# Side-chain swaps in a minibinder for a Hamadaea STAS domain

The target is a STAS domain-containing protein from Hamadaea.

Target sequence: MLTVEISGDAAVTRVALAGELDLDSKALLAQAVLEAPAKVVELDLAALTYCDSAGIGALVTAQREARDDGRALYLVNVGGMVQTILQVSGVLTELTRRA

Starting binder: SKERIIEKIARALLVLYEFFEEYGDEEFEEKIRERTSELLRKFGISDEVAEELVDAFLEARNGNYDRKELKKKLKAILRKAQ

A model of the two together, with the target as the first chain:
């Protein structure tokens, strides 16, 4: 189960993810990013406990689509197994690069 | 610990077995080998362990065996490195 909490200000929307990002829940992430009003989106993974291949794809897609829409999107508070997966895959640096 | 990081990498490779990235398998495979070696080196672990893990991963992605077989091979490498 994934919980998504949106906060922030006019400059930065923060999208906090809690729980599990997978095939069943990735649509919640996509919807939150689409609805985020700011030109900068921070995805906060501090409370993310599980991420599989569909979840990784959702993160990569979210950043690409934001960029195509003229927005910046990056991850913050990446740790644990998710960090290791992103490190080994070679996408951690790109996904954590701030605008 | 050395044992813990090798286990984390093995589990990461199992997740990444199903991950697909459009910018090409060769570039993706090269990144995985490089990043795995870099991460293990930070813990004082030889490139040999990284080569074993990544070789098993790449053989599975090439269709030589399925996810269940990959898991078995990664567990064997983990036990050998202990």
């Amino acid at each position: 189960m994934l919980t998504v909490e949106i906060s922030g200000d006019a400059a930065v929307t923060r999208v906090a993810l809690a729980g599990e990002l997978d095939l069943d829940s990735k649509a919640l992430l996509a919807q939150a990013v689409l609805e985020a009003p700011a030109k900068v989106v921070e995805l906060d993974l501090a409370a993310l406990t599980y991420c599989d291949s569909a979840g990784i794809g959702a993160l990569v897609t979210a950043q690409r689509e934001a960029r195509d829409d003229g927005r910046a999107l990056y991850l913050v508070n990446v740790g644990g197994m998710v960090q290791t997966i992103l490190q080994v895959s070679g996408v951690l640096t790109e996904l954590t690069r701030r605008a | 610990s050395k044992e813990r990081i090798i286990e984390k990498i093995a589990r990461a490779l199992l997740v990444l077995y199903e991950f697909f990235e459009e910018y090409g398998d060769e570039e993706f495979e090269e990144k995985i080998r490089e990043r795995t070696s870099e991460l293990l080196r930070k813990f004082g672990i030889s490139d040999e362990v990284a080569e074993e893990l990544v070789d098993a991963f790449l053989e599975a992605r090439n269709g030589n065996y399925d996810r269940k077989e990959l898991k078995k091979k990664l567990k064997a490498i983990l036990r050998k490195a202990q």

All structures and binding effects here are model predictions, and experiments might show something different.

## Helix 1 and the target's Ile85

The first candidate puts alanine in place of Val15, valine in place of Leu16 and glycine in place of Glu18, all in the binder's helix 1. Val15 touches the target's Asp52 and Ile85, Leu16 touches Ile85, Val88 and Ser89, and Glu18 grazes Ser53. Is this set affinity-enhancing, affinity-reducing or affinity-neutral?

Prediction: Affinity-enhancing. All three swaps enter the baseline, the best design so far. Ala15 keeps the old contacts, while Val16 gives up Ser89. The binder shifts, and its Arg11 leaves the target's Met81 to form a salt bridge with Glu20 and a backbone hydrogen bond with Tyr50. Smaller side chains may let the helix settle differently, though no single swap can be credited.

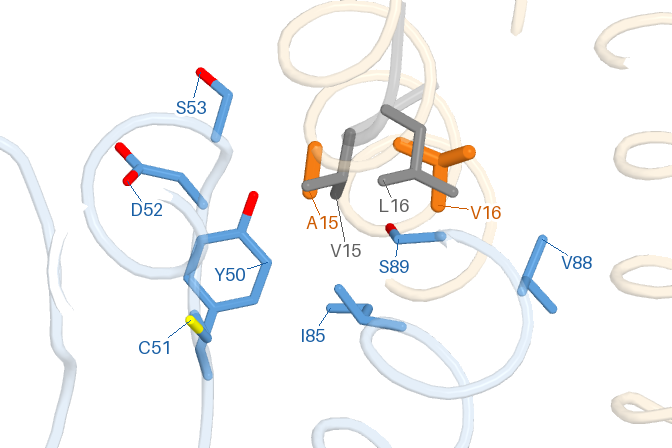
Alanine in place of Val15 and valine in place of Leu16, with old side chains gray, new ones orange and target residues, including Asp52, Ile85 and Val88, blue. The close-ups each come from a single predicted structure, whose polar contacts are dashed; the text counts only contacts that most of the models share.

Next come glutamate in place of Ala12, which rests on the target's Ile85, and phenylalanine in place of Leu39, which meets Val88 from helix 2. Would this candidate bind better or worse than the baseline?

Prediction: Far worse. No reliable binding pose emerges. A charge against a hydrophobic surface or an oversized ring could each be responsible.

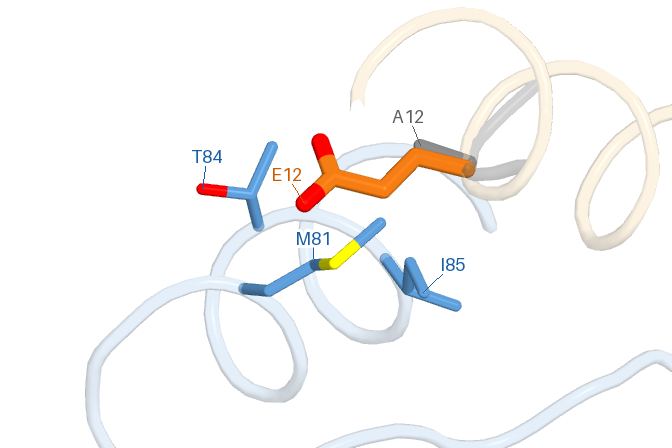
Glutamate in place of Ala12, laid onto the earlier pose beside the target's Met81, Thr84 and Ile85.

## Helix 2 and the target's Val88

The binder's Arg35 lies against the target's Val88 and hydrogen-bonds to its backbone. Does lysine in place of Arg35 help, hurt or do neither?

Prediction: It helps, and joins the baseline. Lysine keeps both the positive charge and the same interactions, so the contacts do not explain the gain.

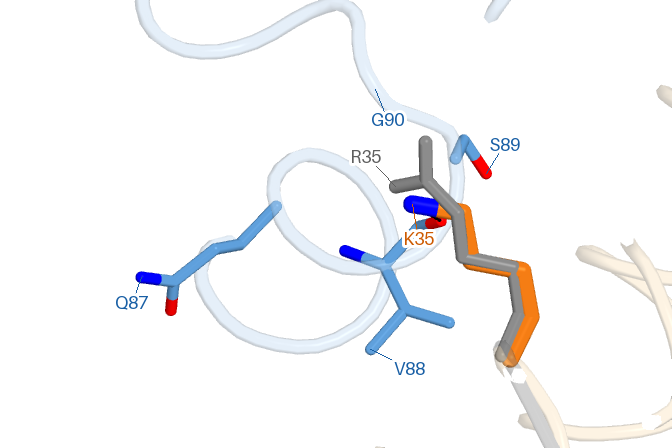
Lysine in place of Arg35, near the target's Gln87, Val88 and Ser89.

Now try glutamate in place of Lys35 and asparagine in place of Glu38, which also touches the target's Val88. What is the effect on binding?

Prediction: Strongly negative. Glu35 touches Gln87 instead, Asn38 has no lasting contact, and the binder moves, breaking Arg11's bonds. Unlike lysine or arginine, glutamate cannot donate a hydrogen bond to a backbone carbonyl, which may account for part of the loss.

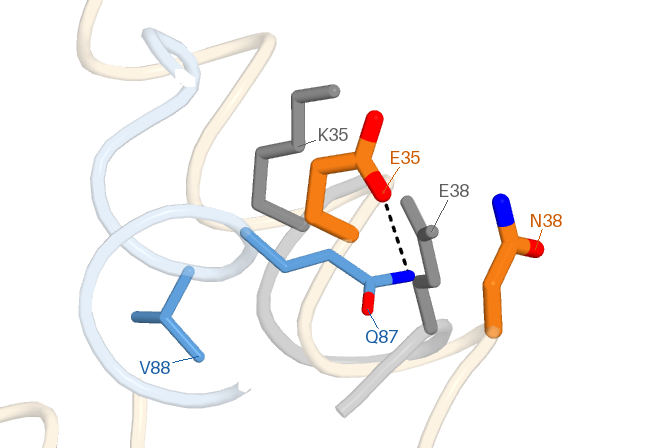
Glutamate in place of Lys35 and asparagine in place of Glu38 near the target's Gln87 and Val88, with the old binder laid onto the new pose.

## Along helix 1 and across to helix 2

The binder's Arg11 bonds to the target's Glu20 and Tyr50, while its Phe19 covers Ser53, Ile56, Ser89 and Val91. With phenylalanine in place of Arg11 and lysine in place of Phe19, do we lose affinity?

Prediction: Yes, a great deal. The model cannot place this binder with confidence. Removing a salt bridge while bringing a charge to a largely hydrophobic patch probably mismatches both sites.

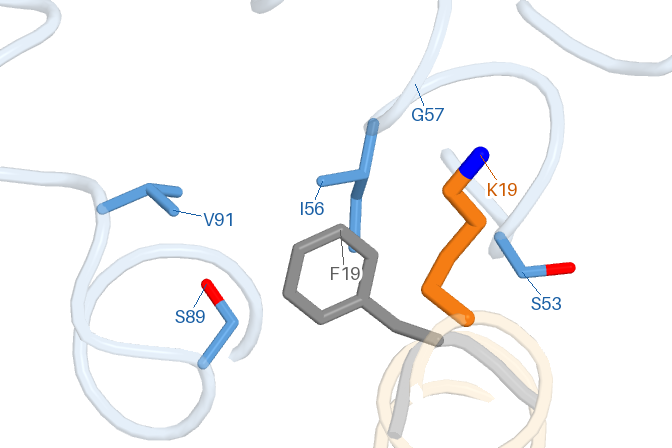
Lysine in place of Phe19, by the target's Ser53, Ile56, Ser89 and Val91.

The binder's Phe20 rests on the target's Ser89. How would you categorise tryptophan in place of Phe20: enhancing, reducing or neutral?

Prediction: Strongly affinity-reducing. Tryptophan only brushes Val88 and Ser89, suggesting that its larger ring cannot sit where phenylalanine does.

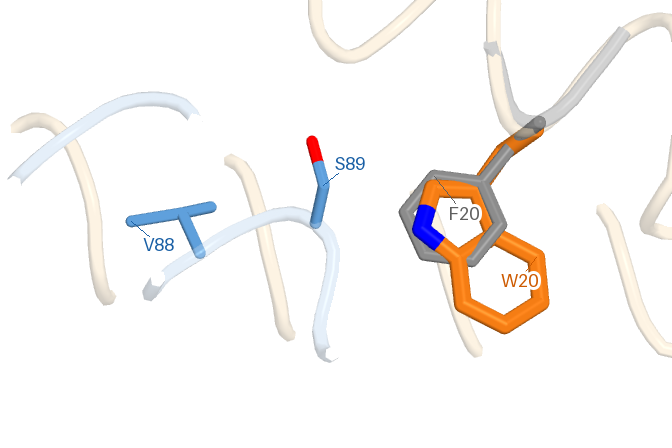
Tryptophan in place of Phe20, near the target's Val88 and Ser89.

Consider valine in place of Ile9, which has no regular target contact, with tyrosine in place of Phe19, the ring over Ile56 and Val91. Is binding better or worse?

Prediction: Much worse. Val9 skims Thr84 and Val88, while Tyr19 keeps Ser53 and Ile56 but trades Ser89 and Val91 for Gly57. The pose changes and Arg11 loses its partners. That rearrangement may be the cost, but it cannot be pinned on either swap.

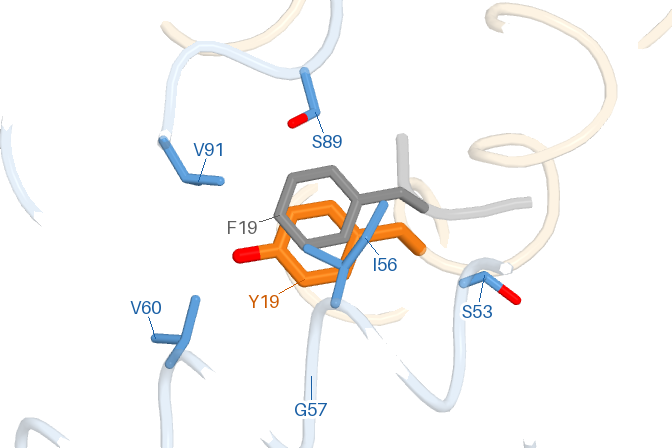
Tyrosine in place of Phe19, with the target's Ser53, Ile56, Gly57 and Val91.

In helix 2, the binder's Leu40 makes no steady target contact, while Lys42 lies along Thr84, Gln87 and Val88 and hydrogen-bonds to Gln87. Do asparagine in place of Leu40 and arginine in place of Lys42 help or hurt?

Prediction: They hurt badly. Arg42 loses only Thr84, and Asn40 stays off the target. So small a contact change explains little; replacing leucine with a polar residue may instead unsettle the binder's own core.

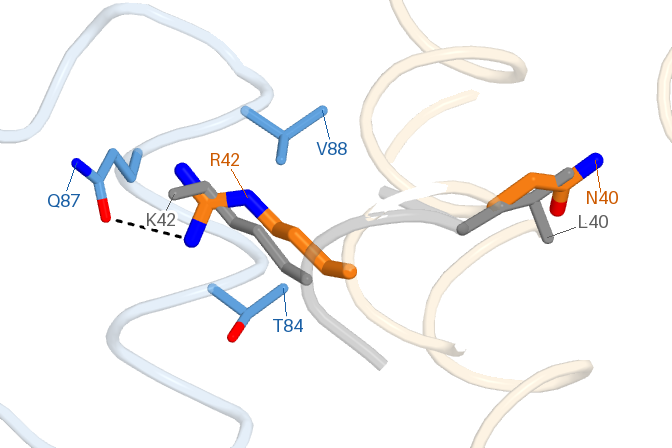
Arginine in place of Lys42 and asparagine in place of Leu40, with the target's Thr84, Gln87 and Val88.

The binder's Ala12 now touches the target's Met81 and Ile85, and Phe20 touches Ser89. What is the effect of glycine in place of Ala12 with glutamate in place of Phe20?

Prediction: Very negative. No dependable pose is found. Both swaps remove nonpolar surface, and glycine may also loosen the helix.

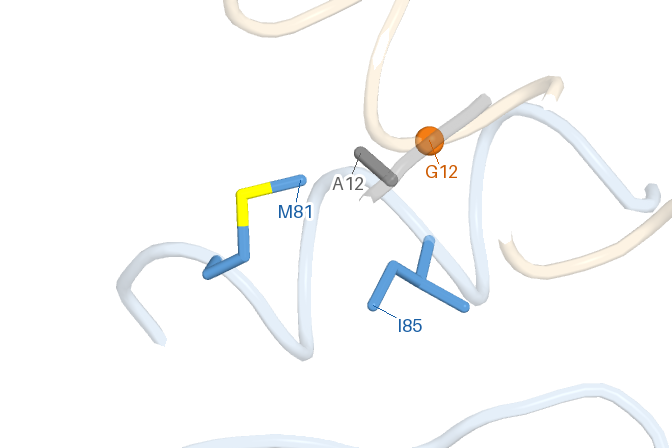
Glycine in place of Ala12, beside the target's Met81 and Ile85.

Take tyrosine in place of Lys8, which grazes the target's Met81, and serine in place of Phe19, which spans Ile56 and its neighbours. Does affinity fall?

Prediction: Yes, sharply. Tyr8 contacts Met81 and Thr84 and hydrogen-bonds to the backbone of Gly80 and Met81. Ser19 makes only a backbone hydrogen bond with Ser53, and the shifted pose strips Arg11 of its bonds. The new interactions apparently cannot repay those losses.

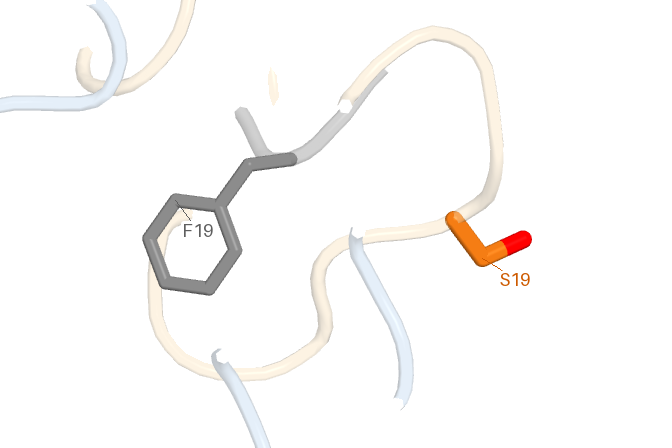
Serine in place of Phe19, with the old binder laid onto the new pose and no target residue close enough to draw.

## The start of helix 1 and the Tyr50 loop

Neither Ile5 nor Ile9 of the binder is in steady contact with the target. Is phenylalanine in place of Ile5, with valine in place of Ile9, enhancing, reducing or neutral?

Prediction: Affinity-enhancing, and both pass into the baseline. Neither new residue engages the target, so contacts offer no explanation. Better packing within the binder is one possibility.

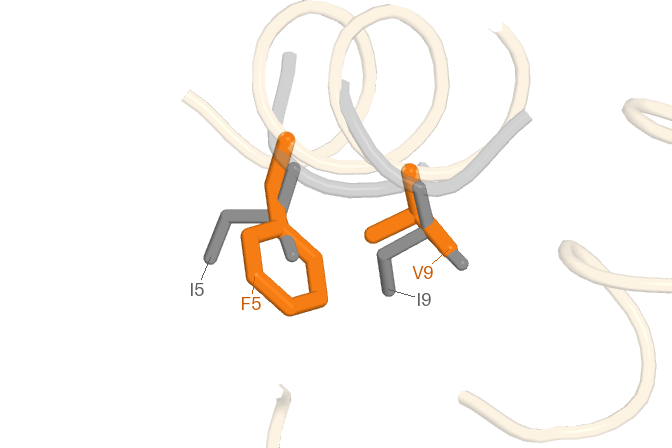
Phenylalanine in place of Ile5 and valine in place of Ile9, with no target residue near enough to show.

The next candidate has tyrosine in place of Phe19, arginine in place of Lys42 and valine in place of Ile45. Phe19 touches the target's Ile56, Ser89 and Val91, Lys42 bonds to Gln87, and Ile45 sits in a loop without steady target contact. Better or worse than the baseline?

Prediction: Far worse. The binder repositions: Tyr19 just reaches Ser53, Arg42 disengages, Val45 remains off the target and Arg11 loses Glu20 and Tyr50. The contacts do not reveal which swap drives this.

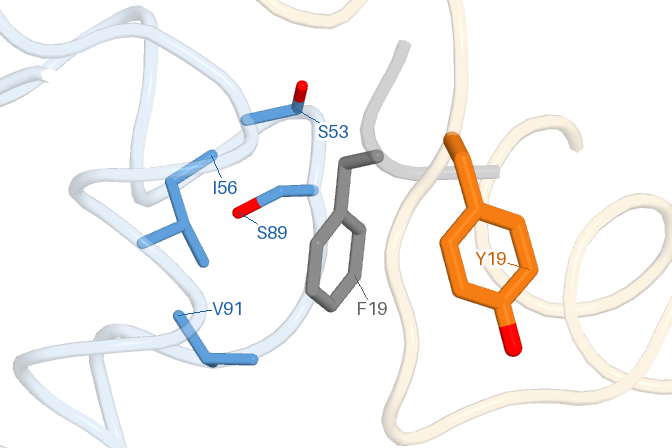
Tyrosine in place of Phe19, with the target's Ser53, Ile56, Ser89 and Val91.

Now pair phenylalanine in place of Arg11, the partner of the target's Glu20 and Tyr50, with leucine in place of Glu38, which touches Val88. Does this help or hurt?

Prediction: It hurts. Phe11 settles against Tyr50, Cys51, Asp52 and Ile85, and Leu38 keeps Val88. The broader packing probably fails to replace arginine's salt bridge and hydrogen bond, though leucine may share the blame.

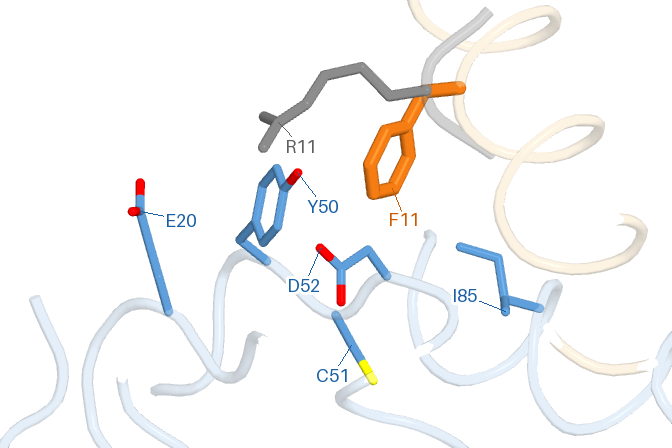
Phenylalanine in place of Arg11, by the target's Glu20, Tyr50, Asp52 and Ile85.

## Around the target's Thr84 and Ser89

The binder's Phe43, in helix 2, leans on the target's Thr84. What does methionine in place of Phe43 do to binding?

Prediction: The effect is neutral, and the baseline stands. Methionine touches Met81 instead, seemingly an even exchange of nonpolar contacts.

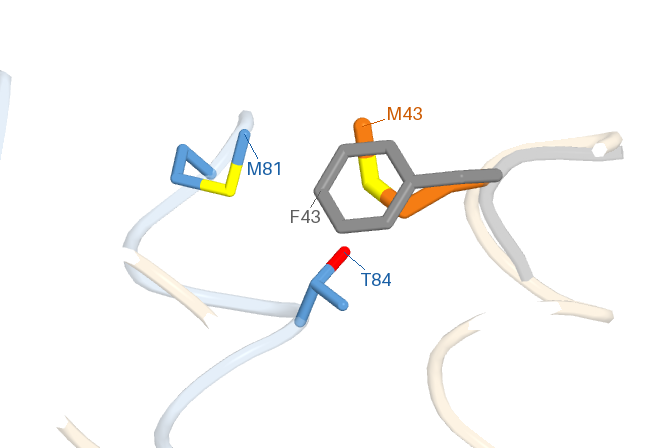
Methionine in place of Phe43, near the target's Met81 and Thr84.

Combine methionine in place of Phe43 with arginine in place of Lys42, which touches the target's Thr84, Gln87 and Val88. Do we lose affinity?

Prediction: No, it is roughly kept, and neither swap is adopted. Met43 again finds Met81. Arg42 touches Thr84 and Gln87 without the hydrogen bond, suggesting that this bond is dispensable.

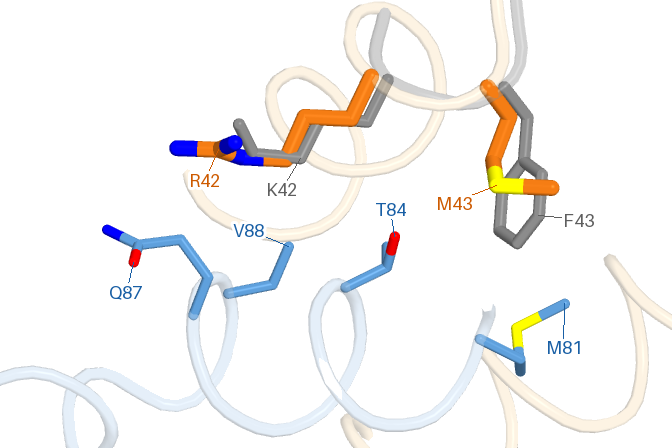
Arginine in place of Lys42 and methionine in place of Phe43, with the target's Met81, Thr84 and Gln87.

The binder's Phe20 still meets the target's Ser89. With Phe5 and Val9 present, is tryptophan in place of Phe20 enhancing, reducing or neutral?

Prediction: Affinity-reducing, though less severely than before. Its contact with Val88 and Ser89 is again glancing, consistent with a poor fit.

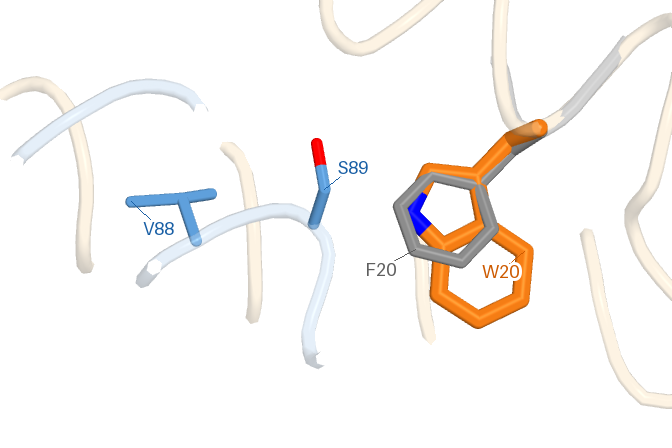
Tryptophan in place of Phe20, beside the target's Val88 and Ser89.

The binder's Phe19 covers the target's Ile56, Ser89 and Val91. Would tyrosine in place of Phe19, on its own, bind better or worse?

Prediction: Neither; about the same, so phenylalanine stays. Tyrosine keeps those contacts and adds Ser53. The hydroxyl seems tolerated, so the earlier losses with tyrosine probably depend on the surrounding sequence.

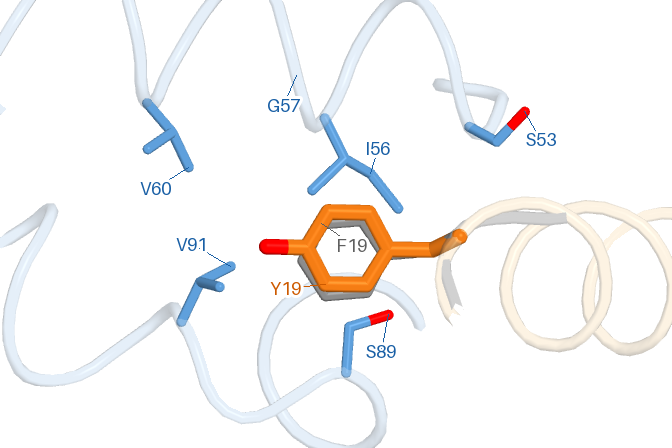
Tyrosine in place of Phe19, among the target's Ser53, Ile56, Ser89 and Val91.

Try tryptophan in place of Phe20, glutamate in place of Lys31 in helix 2, and threonine in place of Ala56 in helix 3. Of the old residues, only Phe20 steadily touches the target, at Ser89. Helpful, harmful or neutral?

Prediction: Very harmful. None of the new residues holds a target contact, and the binder loses Lys35's hydrogen bond and Glu38's contact with Val88. The drop exceeds that for tryptophan alone on this baseline, so the other swaps probably contribute.

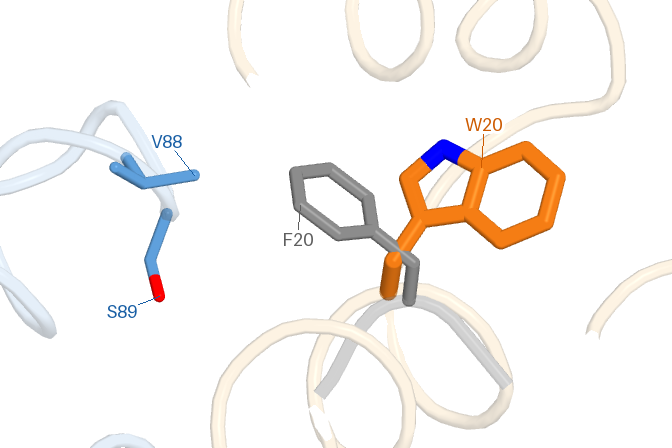
Tryptophan in place of Phe20, with the target's Val88 and Ser89.

The binder's Lys42 runs along the target's Thr84, Gln87 and Val88, bonding to Gln87. What is the effect of arginine in place of Lys42 alone?

Prediction: Neutral, and lysine stays. Arginine loses Val88 but keeps Thr84 and the hydrogen bond. Either long, basic side chain appears suitable, which points to the accompanying swaps, or the combinations, as the cause of the earlier losses.

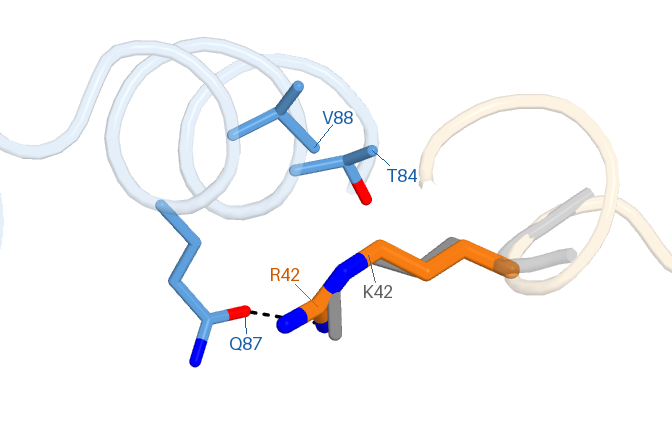
Arginine in place of Lys42, next to the target's Thr84, Gln87 and Val88.

## The whole interface

The best design carries Phe5, Val9, Ala15, Val16, Gly18 and Lys35. Its interface is modelled with confidence, and it is predicted to bind far better than the starting binder.

Final binder: SKERFIEKVARALLAVYGFFEEYGDEEFEEKIREKTSELLRKFGISDEVAEELVDAFLEARNGNYDRKELKKKLKAILRKAQ

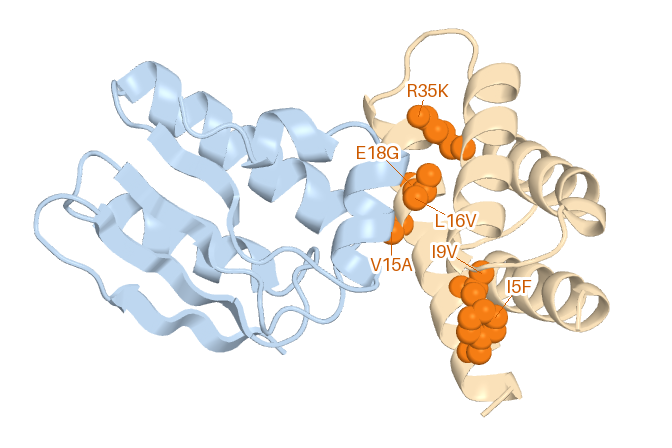
The final complex, with the target pale blue, the binder pale orange and side chains that differ from the start as orange spheres.

The predictions favor two binder helices closing on the target's Met81, Thr84, Ile85 and Val88. On helix 1, they favor compact nonpolar residues at 12, 15 and 16, phenylalanine or tyrosine at 19 over Ile56 and Val91, and phenylalanine at 20 against Ser89. Arginine at 11 appears to anchor the edge at the target's Glu20 and Tyr50: every candidate that loses those bonds fares worse.

On helix 2, they favor lysine at 35 for the backbone of Val88, with Glu38 and Leu39 against that same target residue. Position 42 accepts lysine or arginine, and 43 phenylalanine or methionine.

The clearest swap to avoid is tryptophan at 20. On the weaker evidence of combined swaps, the predictions also disfavor glutamate or glycine at 12, lysine or serine at 19, glutamate at 20 or 35, and asparagine at 40.